The target is an HNH endonuclease signature motif containing protein from Bacteroides.

Target sequence: MKVDIDIYTEVKDCTYKDELYSVRDNGAVFRHAKDGHKPRKLDEQWLFGTKNEKTGYMTIGGHRVHIIVATAFHGSHDSKRDIVDHIDTNRCNNRPENLRWLTRLENALNNPATRKKNRIPMWR

Starting nanobody, numbered sequentially along the chain: QVQLQESGGGLVQAGSSLRLACAATGSIFILNVMGWYRQAPGKQRGMVAIISSQGVTGYADSVKGRFTISRDNAKNTVYLQMNSLKPEDTATYYCHAKLFVLLGGSLEVLYYWGQGTQVTVSS

Co-folded model of the target and the binder:
């Protein structure tokens, strides 16, 4: 199902890595330009980002969109919960209700490959 | 329609403070982002500070810790408190605003600029 970038109900703002973003609850981000004369190619427009084909994550200017969305809608991470997880495992679904902050341990236990490893007996 | 009016500029000595204000008139909506840009002679216009309607701020590295941006959403007014001014802060300071709108079923960004106010910092 294709998500319409213009269908949303809430916009929140955040700063992430010294960039100001406006963020829609459909997973779209708007990076505000710092140069009033010559904005960057991806500035000043609503985007879902570009899919990184190796990781499956959506990115904008080298930054992961799901982290930007989680920062805007769920606040900044604390020192223990610094991983953003896709609840439905779809790395392109960056709606805030599909995102949560996890610890590194919680993330490892939730990973299907890691769950298979953890089920293998250690006594052999 | 929407007009931005700056005030508070002037000539001051290094180490002094100034407070800029910019009032937006002609909008029934709270402007989504307001801010200040500056341009010195022979240089390109660059961001100084921006603030969203939710109070999220961004600053240029050259002004962090010295300048503070704030806004009053009810008045569509943005302020820039400039402390510890340096000669390199000399520039025309422009108020800027963005408004996200639906126009004919398409989402657009409308951009507004003030006419500028001069800040001159002498050594």
């Amino acid at each position: 199902m294709k998500v319409d970038i213009d269908i949303y109900t809430e916009v929140k703002d955040c700063t992430y890595k010294d960039e100001l973003y406006s963020v829609r609850d459909n997973g779209a981000v708007f990076r505000h330009a710092k140069d009033g004369h010559k904005p960057r190619k991806l500035d000043e427009q609503w985007l879902f980002g570009t899919k990184n084909e190796k990781t499956g994550y959506m990115t904008i200017g080298g930054h992961r969109v799901h982290i930007i969305v989680a920062t805007a809608f769920h606040g900044s991470h604390d020192s223990k919960r610094d991983i953003v997880d896709h609840i439905d495992t779809n790395r392109c679904n960056n709606r805030p209700e599909n995102l949560r902050w996890l610890t590194r341990l919680e993330n490892a236990l939730n990973n299907p490959a890691t769950r298979k490893k953890n089920r293998i007996p250690m006594w052999r | 329609q929407v007009q931005l009016q700056e005030s508070g500029g002037g000539l001051v000595q290094a180490g002094s403070s100034l407070r800029l204000a910019c009032a937006a008139t002609g909008s029934i909506f709270i402007l989504n982002v307001m801010g200040w840009y500056r341009q010195a002679p022979g240089k390109q216009r660059g961001m100084v500070a921006i603030i969203s309607s939710q109070g999220v701020t961004g600053y240029a590295d050259s002004v962090k810790g010295r300048f503070t941006i704030s806004r009053d959403n009810a008045k569509n007014t943005v302020y820039l408190q400039m402390n510890s001014l340096k000669p390199e802060d000399t520039a025309t300071y422009y108020c800027h605003a963005k408004l996200f709108v639906l126009l004919g079923g398409s989402l657009e960004v409308l951009y507004y600029w003030g006419q500028g106010t001069q800040v001159t910092v002498s050594s």

All structures and binding outcomes here come from computation, and none has been measured.

With the binder's Lys98 to Leu and Leu107 to Ala, both in CDR3, affinity will probably fall sharply. In the starting design, Lys98 hydrogen bonds to target His32 and forms a salt bridge with Glu44, while Leu107 rests against target Asp6, Tyr8 and Arg24. The mutant has no reliable bound pose. Losing the charge or shrinking the leucine could each be responsible.

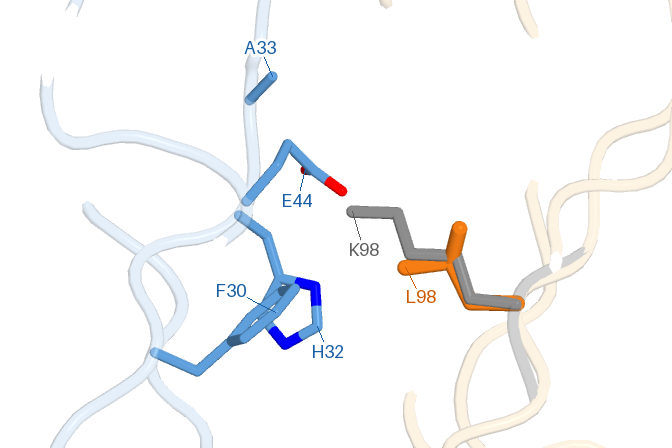
Lys98 to Leu on the earlier pose near target His32 and Glu44, with the old side chain gray, the new one orange and target residues blue. Dashes in these pictures mark polar contacts in a single prediction; the discussion ignores those that don't recur across predictions.

The next mutant carries Ile50 to Thr in CDR2, and the predicted outcome is a large loss of affinity. Ile50 lies against target Leu20, and with threonine there the binder cannot be placed with confidence. A smaller, more polar side chain probably covers that leucine poorly.

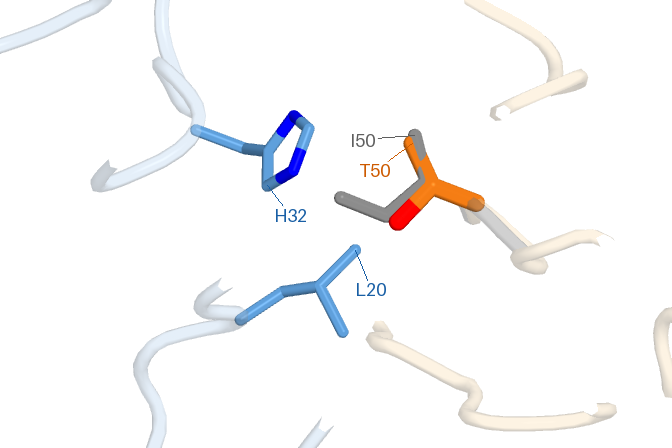
Ile50 to Thr on the earlier pose, with target Leu20 and His32.

Once Thr57 to Leu in CDR2 and Tyr111 to Phe in CDR3 are introduced, the modelled interaction weakens greatly. Thr57 bonds to target Thr15 through its backbone, and Tyr111 both touches and hydrogen bonds to target Glu44. No dependable pose emerges. Phenylalanine lacks the hydroxyl for that bond, which makes it a suspect, though neither mutation is tested alone.

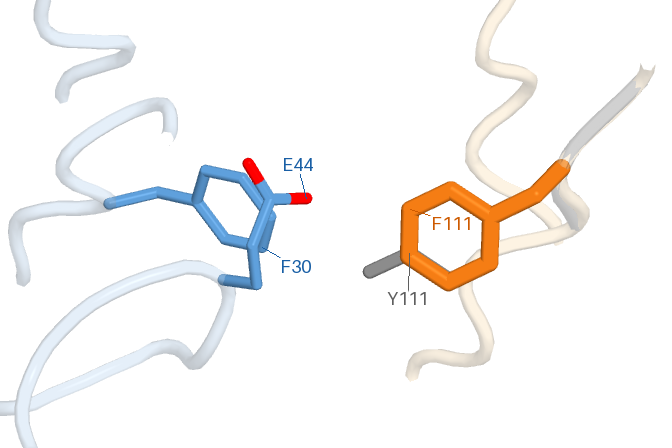
Tyr111 to Phe on the earlier pose, with target Phe30 and Glu44.

The predicted grip of the Gly58 to Asn mutant tightens. This CDR2 glycine has no stable contact, whereas asparagine hydrogen bonds to both the side chain and backbone of target Asp18. The added amide plausibly explains the gain, even though binder Asp61 now sits near the like charge of Asp18. Binder Arg45 also picks up contact with target Gly36. This mutant becomes the running best.

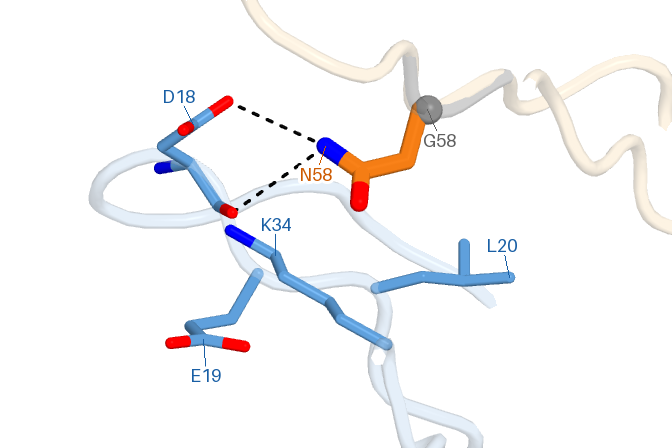
Gly58 to Asn, with target Asp18, Glu19, Leu20 and Lys34.

With Ser52 to His in CDR2, affinity will probably drop steeply. Serine sits against target Asp13 and hydrogen bonds to it, and the histidine mutant has no convincing pose. The ring may be too bulky for a spot that suits a short hydroxyl side chain.

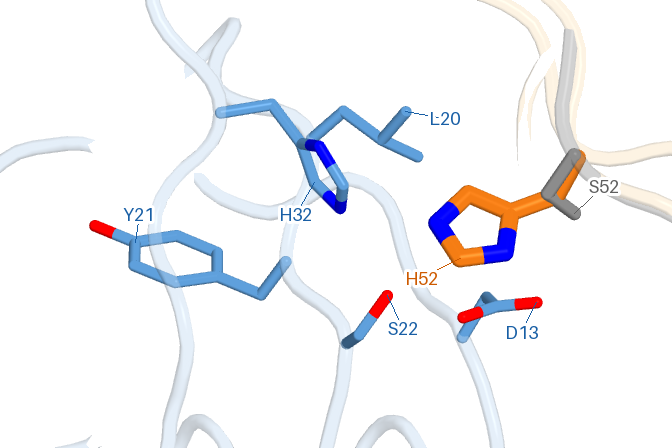
Ser52 to His on the earlier pose, with target Asp13, Leu20 and Ser22.

The next mutant pairs Ser52 to Thr with Val101 to Ala in CDR3, for a predicted gain of affinity. Threonine keeps the bond to target Asp13 and adds contact with Leu20, presumably through its extra methyl group. Binder position 101 has no lasting contact before or after, and a few contacts elsewhere lapse, including binder Val33 on target His32. Threonine is the more obvious contributor, but its effect is not isolated. Both mutations join the running best.

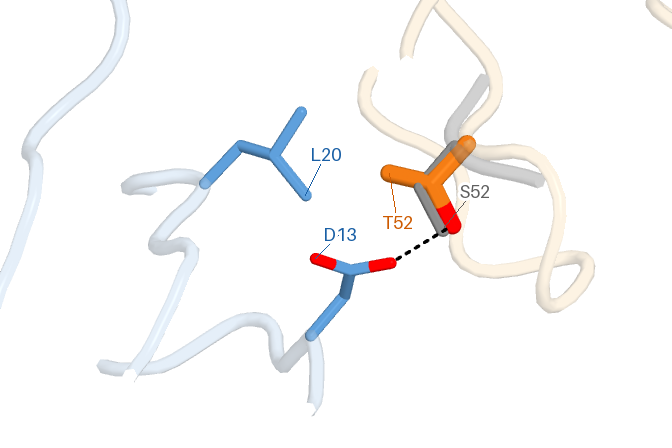
Ser52 to Thr, with target Asp13 and Leu20.

Once Val109 to Thr is introduced in CDR3, the predicted interaction stays about the same. Valine leans on target Phe30, while the similarly shaped but polar threonine only grazes it. That contact seems to matter little, and the running best keeps valine.

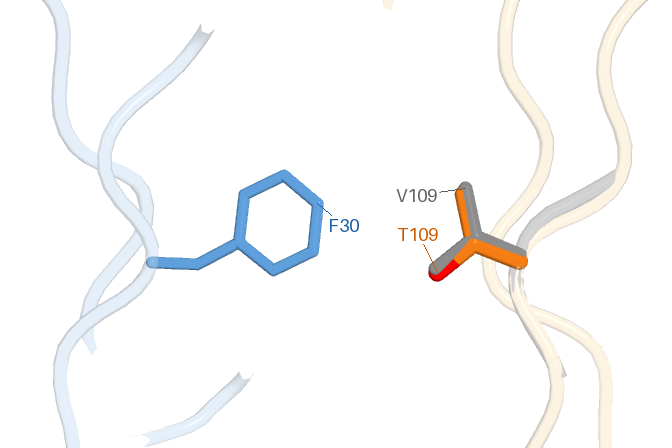
Val109 to Thr, with target Phe30.

The modelled grip of a mutant combining Ile50 to Asn, Thr52 to Tyr and Phe100 to Tyr loosens drastically. The original residues cover target Leu20, bond to Asp13 and, in the case of CDR3's Phe100, nestle against Ser22, Phe30 and Trp46. No trustworthy pose remains. Blame cannot be divided, although a polar residue at 50 and a ring at 52 echo the earlier losses.

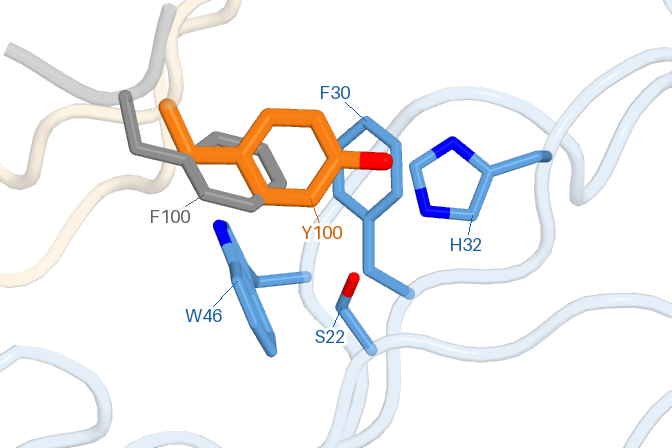
Phe100 to Tyr on the earlier pose, with target Ser22, Phe30 and Trp46.

With Lys98 to Tyr, affinity will probably decrease a great deal. Lysine pairs with target Glu44 and bonds to His32, and without it the binding pose is uncertain. Tyrosine can hydrogen bond but has no positive charge. Since this mutation stands alone, it suggests that the long, charged side chain matters here.

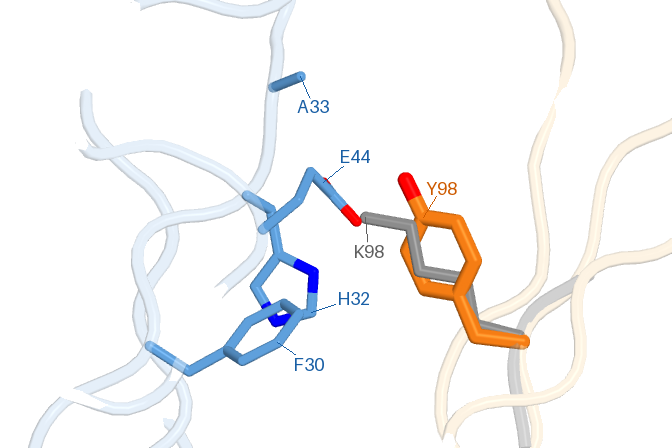
Lys98 to Tyr on the earlier pose, with target His32 and Glu44.

For Phe100 to Met, the predicted outcome is a large loss of affinity. Methionine still reaches target Phe30 and Trp46 but gives up Ser22. Being hydrophobic is apparently not enough, and a flat, rigid ring probably fills this aromatic patch better than a flexible chain.

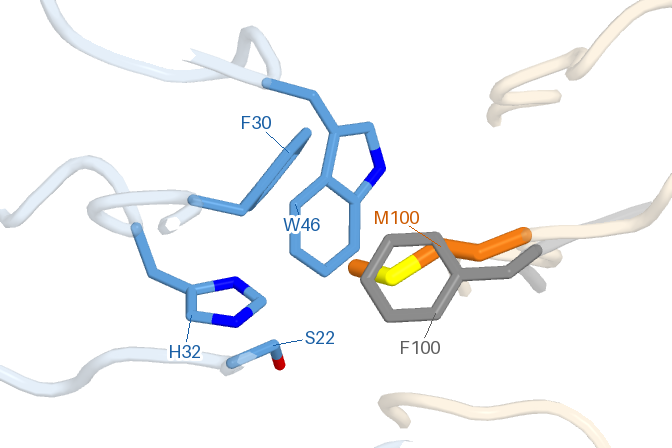
Phe100 to Met, with target Ser22, Phe30 and Trp46.

Once Thr52 to Ile and Tyr59 to Asn are introduced in CDR2, the computed interaction weakens severely. Thr52 bonds to target Asp13, while Tyr59 only brushes Asp18. The mutant finds no reliable pose. Isoleucine is branched like threonine but has no hydroxyl, a plausible cause, though Tyr59 might also help support the binder's fold.

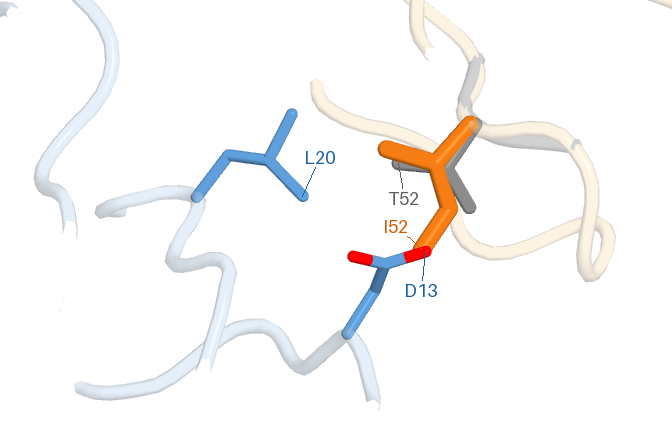
Thr52 to Ile on the earlier pose, with target Asp13 and Leu20.

The predicted grip of the mutant with Thr52 to Ile and Lys98 to Asp loosens greatly. It drops the hydroxyl that serves target Asp13 and puts a negative charge where lysine paired with target Glu44. No pose can be trusted, and either mutation could be enough to explain that.

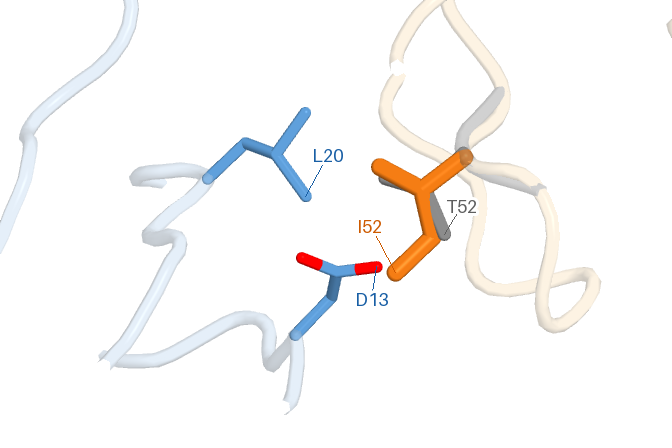
Thr52 to Ile on the earlier pose, with target Asp13 and Leu20.

With Val56 to Leu in CDR2, affinity will probably decrease. Both side chains touch target Asp13, Cys14 and Leu20, so the local contacts don't explain it. Elsewhere a little packing is gained, but binder Tyr37, Arg45 and Asn58 lose hydrogen bonds to the backbone of target Ala33, Gly36 and Asp18, respectively. The longer side chain may nudge the binder out of alignment.

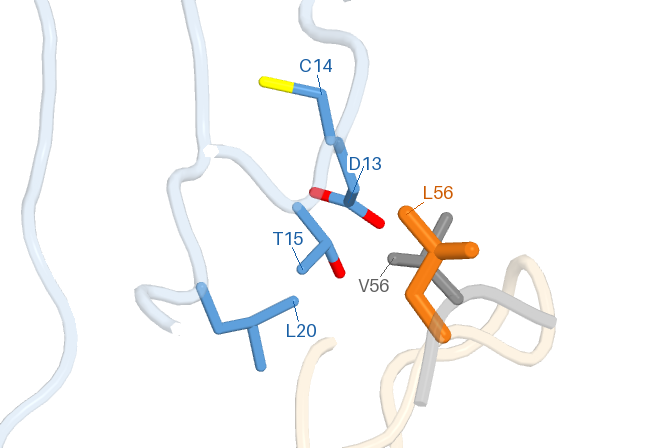
Val56 to Leu, with target Asp13, Cys14 and Leu20.

The next mutant combines Ile50 to Leu, Leu107 to Glu and Val109 to Thr, for a predicted gain of affinity. Leu50 preserves the hydrophobic contact with target Leu20, and Thr109 again only skims Phe30. Leu107 rested on target Asp6 and Tyr8, whereas glutamate hydrogen bonds to Tyr8 and forms a salt bridge with Arg24, despite the like charge of Asp6 nearby. Among other shifts, binder Asn58 trades its bond to the Asp18 backbone for contact with Leu20.

The new salt bridge is an attractive explanation, and Thr109 made little difference alone, but Glu107 cannot be separated from Leu50. All three mutations enter the running best.

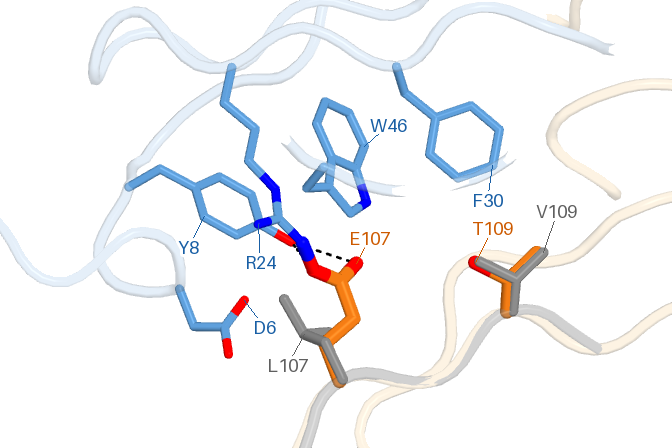
Leu107 to Glu and Val109 to Thr, with target Asp6, Tyr8, Arg24 and Phe30.

Once Val56 to Trp and Glu107 to Ala are introduced, the modelled interaction weakens dramatically and the binder shifts position. Tryptophan holds none of valine's contacts with target Asp13, Cys14 and Leu20. Alanine gives up Tyr8 and Arg24 and merely brushes target Arg104. Crowding at 56 and the missing salt bridge could both contribute.

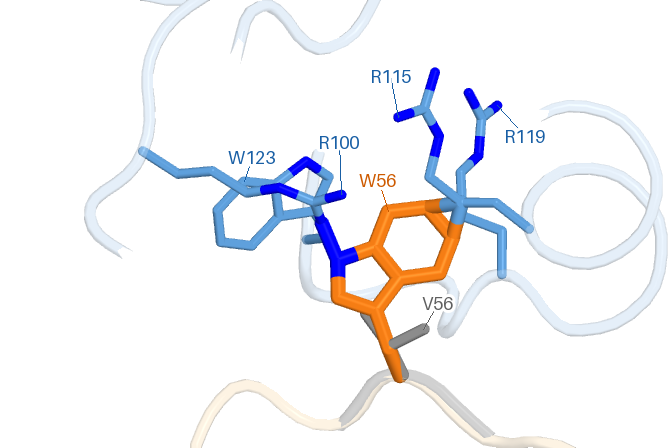
Val56 to Trp with the old binder laid onto the new pose, showing target Arg100, Arg115, Arg119 and Trp123.

The best design overall carries Ile50 to Leu, Ser52 to Thr, Gly58 to Asn, Val101 to Ala, Leu107 to Glu and Val109 to Thr. It has a confidently modelled interface and is predicted to bind far better than the start.

Its sequence is: QVQLQESGGGLVQAGSSLRLACAATGSIFILNVMGWYRQAPGKQRGMVALITSQGVTNYADSVKGRFTISRDNAKNTVYLQMNSLKPEDTATYYCHAKLFALLGGSEETLYYWGQGTQVTVSS

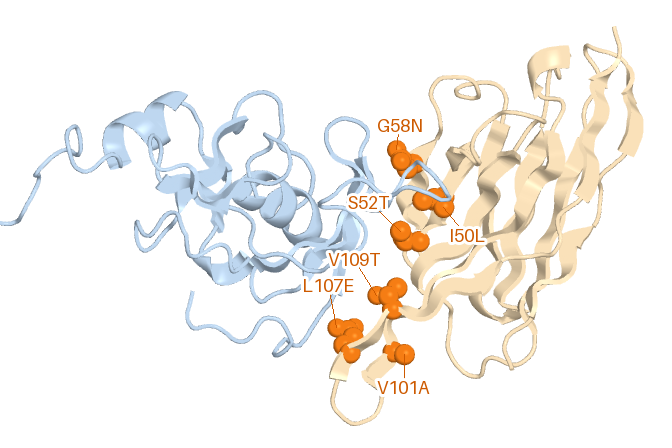
The whole final complex, with the target pale blue, the binder pale orange and side chains that differ from the start as orange spheres.

In CDR2, the predictions favor a close fit to the target strands bearing Asp13 and Leu20. That means isoleucine or leucine at binder position 50, a small hydroxyl side chain at 52 and compact valine at 56. Asparagine beats glycine at 58, although its contacts vary between designs. In CDR3, they favor lysine at 98 for target His32 and Glu44, phenylalanine at 100 for Phe30 and Trp46, and, less certainly, glutamate at 107 for Tyr8 and Arg24 and tyrosine at 111 for Glu44. Position 109 accepts valine or threonine. Framework residues Tyr37, Arg45 and Met47 also bond to the backbone of the target loop from Ala33 to Gly36, though they are never varied.

The predictions argue against polar residues at binder position 50, bulk or loss of the hydroxyl at 52, larger side chains at 56, removing the positive charge at 98 and giving up the ring at 100. Alanine at 107 also looks risky, though it appears only alongside other mutations.